The target is the outer-membrane lipoprotein LolB from Alcaligenaceae: MVVTRMLRSLAASAMVMTLAACAVAPAPAPMSSTESFQRSGRFALNVDRADGSKDAVQGGFLWQQTAQQLQLDLNNPMGTVLARVTVTDQGARLQRPNGEIEEAASPDQLVEQLIGYVIPVEGMRDWLKGQTGSRPVSDLQQEQQRPSYFQQDGWRVRMQRYDDLGPRLLQMNRNQAQQAISVRVVVDY

The starting binder is a nanobody, numbered sequentially along its chain: QVQLVETGGGLVQPGGSLRLSCTASGFTLRGYQMNWVRQAPGKGLEWLSLIIDLFNYISYADSVKGRFTISRDNAKNTLYLQMNSLQPDDTAVYFCARLRYRGEEDLGYPSYHWGQGTQVTVSS

Predicted complex (target, then binder):
Amino acid sequence: MVVTRMLRSLAASAMVMTLAACAVAPAPAPMSSTESFQRSGRFALNVDRADGSKDAVQGGFLWQQTAQQLQLDLNNPMGTVLARVTVTDQGARLQRPNGEIEEAASPDQLVEQLIGYVIPVEGMRDWLKGQTGSRPVSDLQQEQQRPSYFQQDGWRVRMQRYDDLGPRLLQMNRNQAQQAISVRVVVDY
Amino acid sequence: QVQLVETGGGLVQPGGSLRLSCTASGFTLRGYQMNWVRQAPGKGLEWLSLIIDLFNYISYADSVKGRFTISRDNAKNTLYLQMNSLQPDDTAVYFCARLRYRGEEDLGYPSYHWGQGTQVTVSS
């Protein structure tokens, strides 16, 4: 069981001279509209290779994002957590139910180590919110002033069925090393 | 197109062993939950074991823990069930099954795709 940590700490560096207001009053944790973001749903990865062979991965997910941490749970289709990926400023860590732990510098590297394909976990920090983020985009299309299609970082991204938090259908496609990779995300909550 | 074919069933004496095979075609095993399930004469389906290769996850029903072992060979796209210490009440048709989302656009809900089954009979 992985314990989700909420970071609400303040460290004041000016404690040497004790002044009344300078007694280390914890600053309130920054509260923003994006401090906590959570979605859950289902995904399907499909890969077509040049030699005609195919690969596929399916499962469920729970995405929990704060300013300090991303936690991504990967589930079987019935909801059992099979892997927990935790991303902080220290890197990415995957924990399996049997207690095995793997680490990498980024979640994309970690998922590639796990499944053999580059999946855009970092890009999805923005994409699940219906945002393109700060990196360059091309071929941007919008519907009702919300992104519906764009290309970014080699991915063709389609966003549909928006609710108040973002797209509920996210289709991502990339050609990579003679492979056609498709990732479909369906957000349930 | 998608097929699961079980083999390796047969007649065995009590205390004996069998290894069942389930060869998959039309999809790659490693990304899906694969299951072994049996149906004894006149009874309903009994779930026995599952494996999700990619996540290194294996689970067993209490009735078979310690006697049965699920495994796979990804190069052969084949799932196995090693059955030891077989008893007459293990007599059943044994099925492998894939659990996947059945929909295309919105993935739909989880459902099983079944093999044809293989008969195991434990009798002296």

All structures and outcomes below are computed predictions, and none has been measured in an experiment.

Is binding predicted to be tighter or looser after Y32E/Y101F/L107Q in the binder? Looser, so the starting design remains the template, the best design so far on which each round builds. Binder Y101 hydrogen-bonds to the backbone of target G59 and G60, while L107 lies against target R42, F43, A44, R184 and V186. The variant docks differently: F101, lacking the hydroxyl, moves to target F43 and A44, Q107 gives up the leucine's packing, and E32 loses the tyrosine's hold on target A56 and Q58. Any of these losses could contribute.

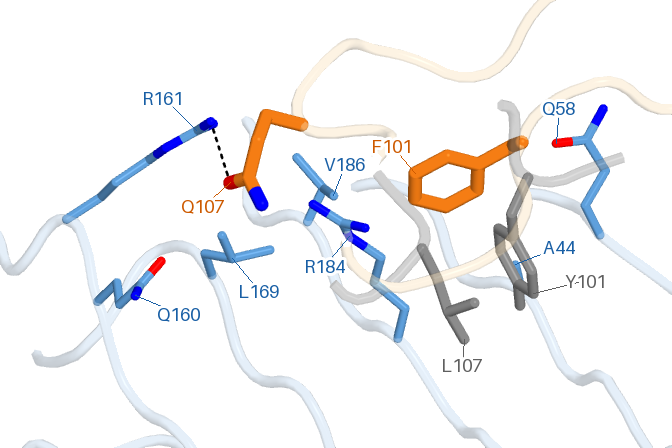
Y101F/L107Q near target A44, Q58, R161 and R184, with the old binder laid onto the new pose, old side chains gray, new ones orange and target residues blue. Here and below, any dashes link polar atoms that lie close in one sampled model; the text counts only contacts that most of the models share.

Suppose Q33Y/I52Y/P110F were introduced: what would happen to binding? It is predicted to weaken greatly, and the template stays. Binder Q33 hydrogen-bonds to target N76, I52 rests on target L82, and P110 meets target P77 and M78. The variant cannot be placed reliably, so its contacts are unknown. Aromatic rings may simply be too bulky for one or more of these sites.

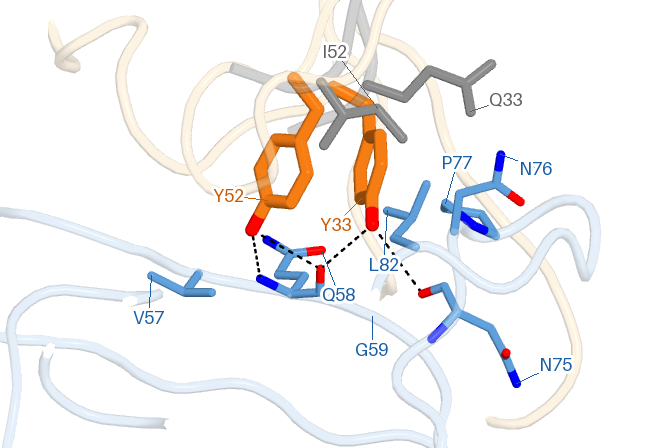
Q33Y/I52Y with target N76, P77 and L82.

How would you characterise the predicted outcome of Y57H/E104S/D106I? Severely impaired binding, so the mutations are dropped. In the template, Y57 in CDR2 covers target L82 and P97, E104 in CDR3 only grazes target R184, and D106 makes a backbone hydrogen bond with target R42. No dependable pose emerges for the variant. A smaller ring and the removal of acids near target arginines are both plausible costs.

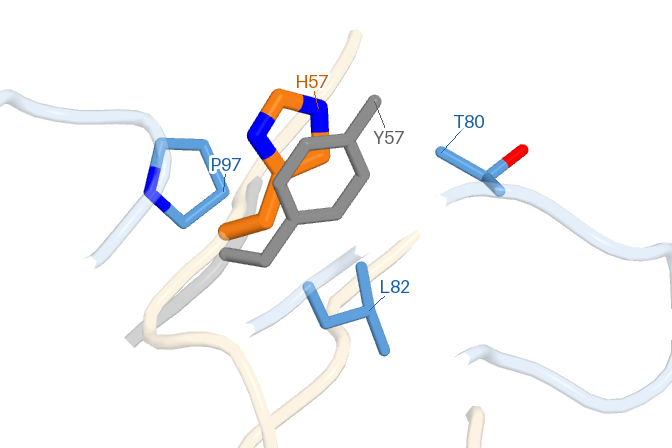
Y57H laid onto the earlier design's pose, with target T80, L82 and P97.

Tighter or looser binding after L107P? Looser in the model, and leucine stays. Proline still reaches target A44, R184 and V186 and makes a backbone hydrogen bond with R42, but loses the leucine's packing against R42 and F43. The binder shifts, breaking the salt bridge between its R30 and target D55. A short, rigid residue probably covers this stretch of target strands less well.

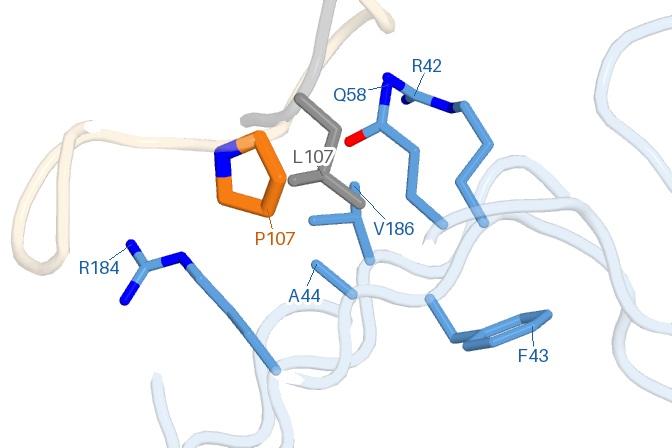
L107P with target R42, F43, A44, R184 and V186.

What would happen to binding if Q33E were introduced? It is predicted to improve, and this variant becomes the template. Glutamine and glutamate at this CDR1 position both hydrogen-bond to target N76. Elsewhere, binder Y57 gains contact with target T80, and binder L54 loses a backbone hydrogen bond to target R96. A charged carboxylate may be a better acceptor for the asparagine's amide, though the contacts alone do not establish this.

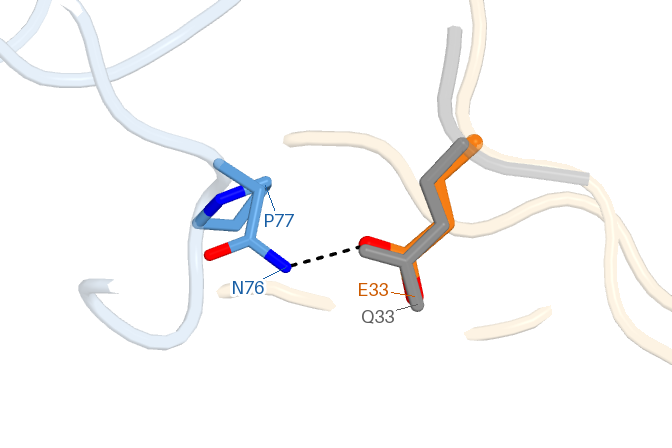
Q33E with target N76 and P77.

What is the predicted binding outcome of D53E/Y109E/Y112M? Improved binding, and all three mutations are carried forward. Binder position 53 has no lasting target contact with either acid. In CDR3, E109 brushes target R42, where the tyrosine has no steady partner, and M112 gives up a faint contact with target M78. Added negative charge near an arginine might help, but such marginal contacts do not really explain the gain.

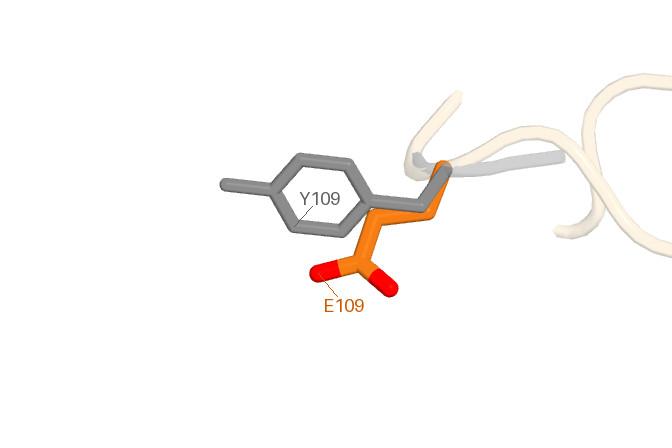
Y109E, with no target residue close enough to be drawn.

Should binding be tighter or looser after R100G? Neither, really, according to the prediction, so the template keeps R100. This CDR3 arginine only skims target Q58, and glycine makes similarly light contact with target Q58 and P77. The long, charged side chain appears to add little to the interface.

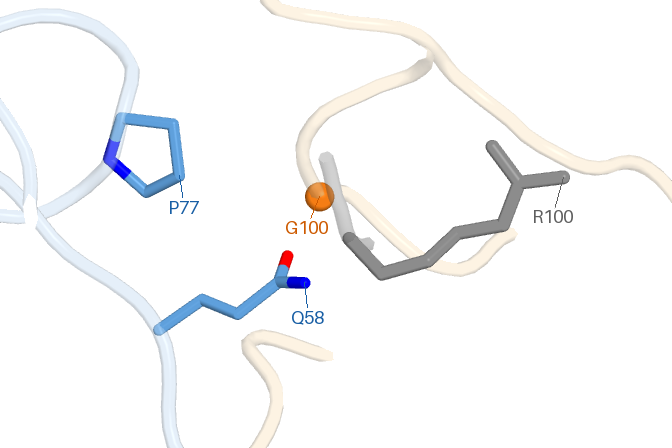
R100G with target Q58 and P77.

Suppose the binder carried I52L/Y101S/L107F: how would it fare? Binding is expected to be far weaker, and the template is retained. Binder I52 normally touches target L82, Y101 spans target R42, Q58, G59 and P77, and L107 covers target R42, F43, A44 and V186. The variant has no trustworthy pose. Serine probably cannot replace the tyrosine's broad ring or reach its hydrogen-bond partners, although the reshaped hydrophobic side chains may also fit poorly.

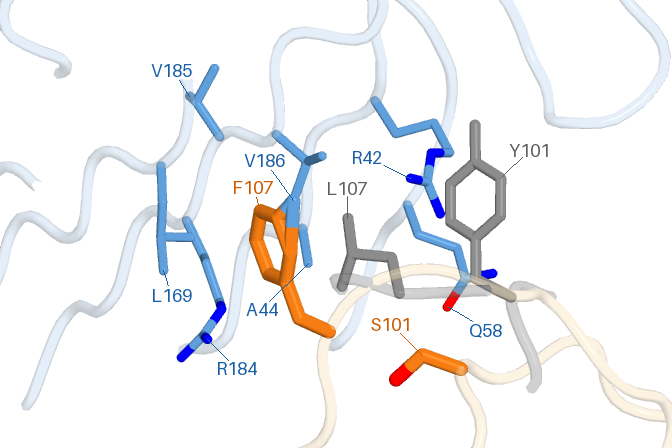
Y101S/L107F with target R42, A44, Q58 and V186.

How would you describe binding after R30S/F55Y/D106A? Strongly impaired in the model, so none of these is kept. S30 loses the arginine's salt bridge to target D55, and A106 loses the backbone hydrogen bond to target R42. Binder Y55 preserves the phenylalanine's contacts with target L74, L82, A83 and L114, but the pose shifts and binder Y101 loses its hydrogen bond to target G59. The lost polar contacts are plausible causes, though the new hydroxyl in a hydrophobic patch may share the blame.

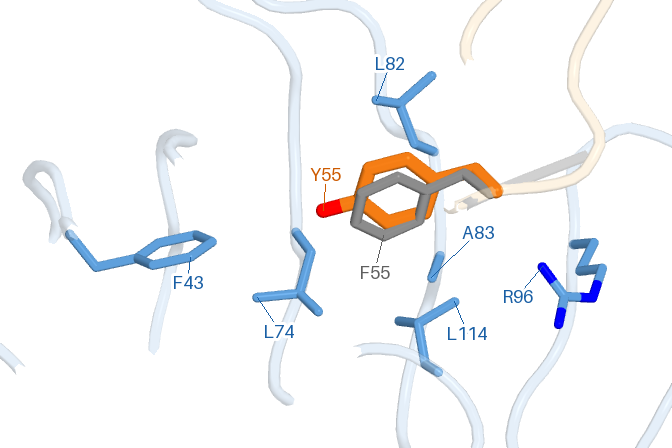
F55Y with target L74, L82, A83, R96 and L114.

Tighter or looser with E105D? Neither: predicted binding is about the same, and E105 stays in the template. The shorter acid in CDR3 keeps the backbone hydrogen bond to target R184 but no longer forms a salt bridge with target R161, while binder R30 gains packing against target D55. That particular bridge to R161 seems dispensable, at least while the position remains acidic.

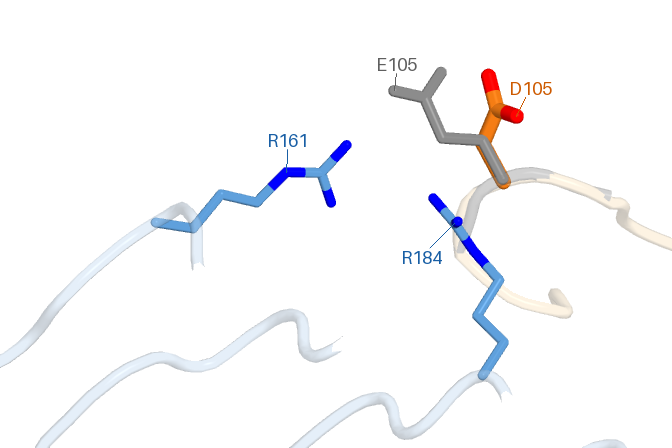
E105D with target R161 and R184.

If R30T/G31M/R100G were introduced, what would happen to binding? It is predicted to improve, making this the new template. T30 gives up the salt bridge to target D55, but M31 lays a side chain against target K54 and A56, where glycine offers only glancing contact. Binder E33, L54 and F55 gain packing against target N76, D55 and V57 respectively, while binder T28 and Y32 each lose a contact. Since R100G alone changes little, the CDR1 pair probably drives the gain, perhaps through better coverage of the target strand.

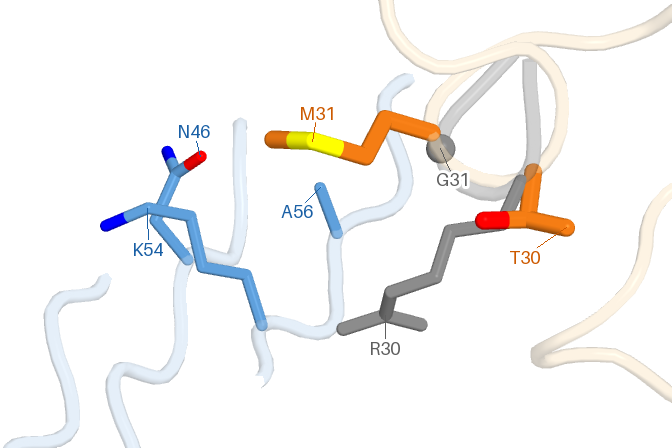
R30T/G31M with target N46, K54 and A56, the old binder laid onto the new pose.

How would you characterise the computed effect of E105G? Impaired binding, so glutamate is retained. Glycine keeps the backbone hydrogen bond to target R184 and loses the salt bridge to target R161. Aspartate loses that same bridge without a clear penalty, so the bridge alone is an inadequate explanation. More likely, negative charge near these arginines is useful, or glycine makes the loop too flexible.

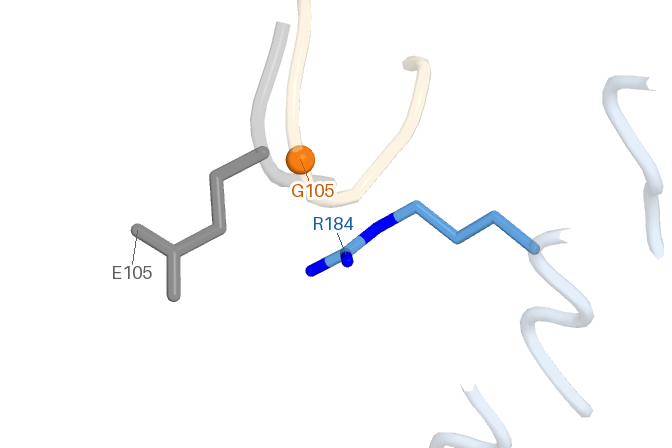
E105G with target R184, the old binder laid onto the new pose.

Is binding tighter or looser after E33Q/L54I/Y101D? Much looser by prediction, and the template stands. Binder E33 engages target N76, L54 lies along target D55, A56, V57 and I115, and Y101 bonds to the target backbone at G59 and G60. The variant's placement is too uncertain to read new contacts. Replacing the well-connected tyrosine with a short acid looks costly, but this round cannot separate it from the other mutations.

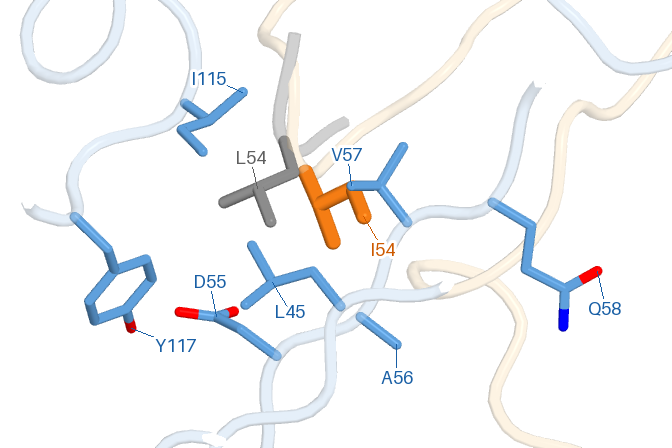
L54I laid onto the earlier design's pose, with target D55, A56, V57 and I115.

Suppose E33Q were introduced alone: what would happen? Modelled binding weakens sharply, and E33 is kept. Glutamine still hydrogen-bonds to target N76, but its packing against that residue is lost and the binder shifts. This agrees with the earlier gain from Q33E and suggests that the carboxylate matters beyond the mere presence of a hydrogen bond. It could also account for much of the previous round's loss.

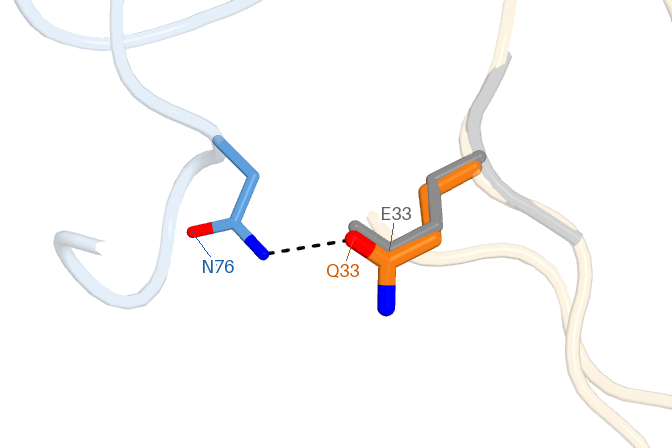
E33Q with target N76, the old binder laid onto the new pose.

What binding outcome would you expect from L54M/F55V/G108Y? Greatly impaired binding is predicted, and the mutations are discarded. Binder F55 sits among target F43, V57, L82, L114 and I115, whereas valine reaches only L82 and P97. M54 leaves the target's D55 to V57 strand and rests on L114 and I115, and Y108 keeps the backbone hydrogen bond to target R42 as the pose shifts. Poorer filling of the hydrophobic patch is a likely cause, though added bulk at binder position 108 may contribute.

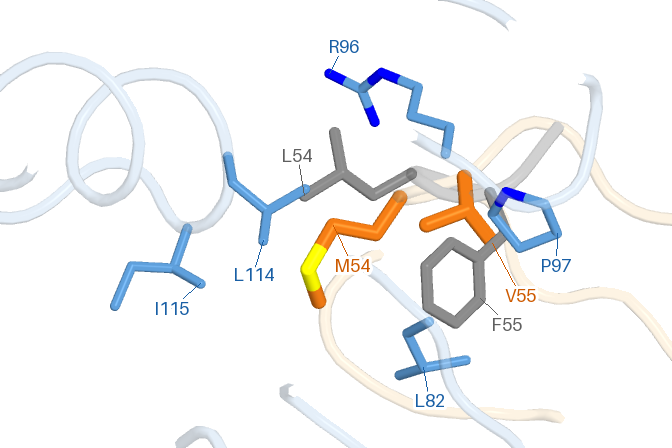
L54M/F55V with target L82, P97, L114 and I115, the old binder laid onto the new pose.

Tighter or looser binding after L54R/Y57E/L99Y? Far looser in the prediction, leaving the template unchanged. The original side chains all meet largely nonpolar surfaces: L54 at target V57 and I115, Y57 at target L82 and P97, and L99 at target P77 and M78. The variant finds no convincing binding position. Charges are probably costly to bury here, and tyrosine may crowd the target loop.

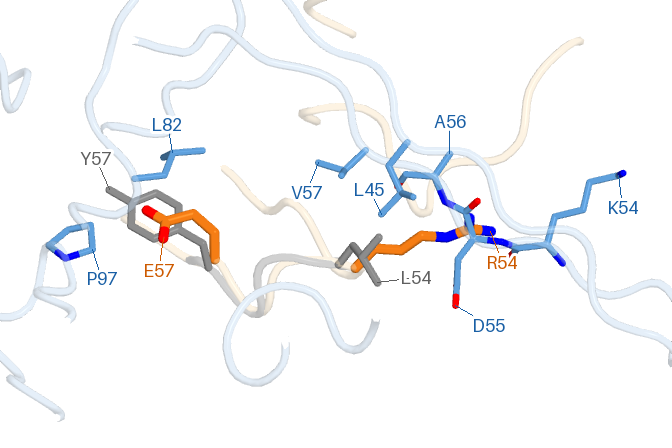
L54R/Y57E laid onto the earlier design's pose, with target D55, V57, L82 and P97.

Suppose L54N/F55P/E105D were introduced: how would binding respond? It is expected to weaken greatly, so the template is kept. N54 retains target V57 and I115 but loses D55 and A56, and P55 retains only target L82 and L114. D105 again loses the salt bridge to target R161. Because E105D alone has little effect, the CDR2 pair is the likelier cause, bringing less hydrophobic surface and a proline that may constrain the loop.

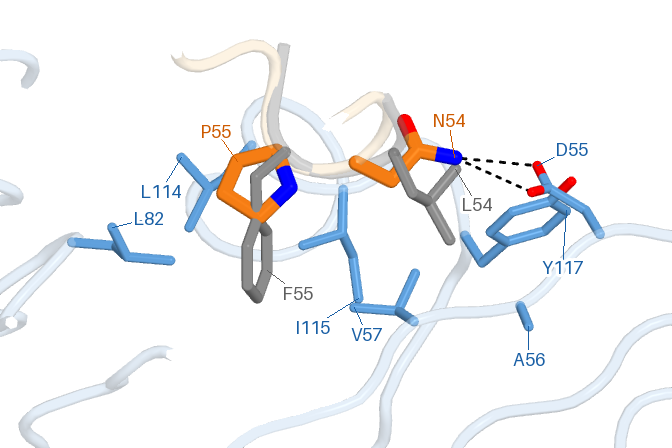
L54N/F55P with target V57, L82, L114 and I115.

The best design overall carries R30T/G31M/Q33E/D53E/R100G/Y109E/Y112M, has a confidently modelled interface, and is predicted to bind far better than the start: QVQLVETGGGLVQPGGSLRLSCTASGFTLTMYEMNWVRQAPGKGLEWLSLIIELFNYISYADSVKGRFTISRDNAKNTLYLQMNSLQPDDTAVYFCARLGYRGEEDLGEPSMHWGQGTQVTVSS

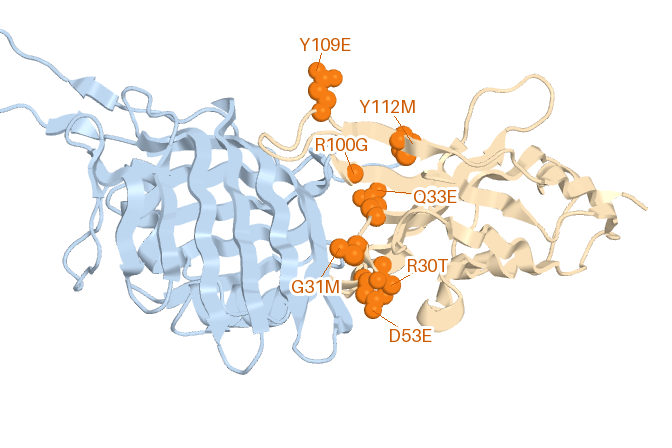
The whole final complex, with the target pale blue, the binder pale orange and the side chains that differ from the start as orange spheres.

Against LolB, the predictions favor a binder that combines hydrophobic coverage with well-placed acids. The clearest evidence comes from single mutations: glutamate is preferred to glutamine at binder position 33, facing target N76, and leucine to proline at 107, over target R42, F43, A44 and V186. At binder position 105, near target R161 and R184, either acid serves, while glycine does worse.

The remaining preferences are inferred from combined mutations. In CDR2, the predictions favor L54 and a large, nonpolar F55 against the target patch around V57, L82, L114 and I115, flanked by binder I52 and Y57. In CDR3, they favor Y101, whose ring and hydroxyl engage target Q58 to G60, with L99 and P110 against target P77 and M78, and D106 and G108 making backbone hydrogen bonds with target R42. In CDR1, T30 with M31 appears to suit the target strand at K54 and A56. The changes to avoid, as modelled, are shrinking or charging the CDR2 hydrophobic residues, replacing binder Y101, removing the acids at 33, 105 or 106, and putting aromatic rings in place of the smaller residues at 33, 52, 99, 107, 108 or 110.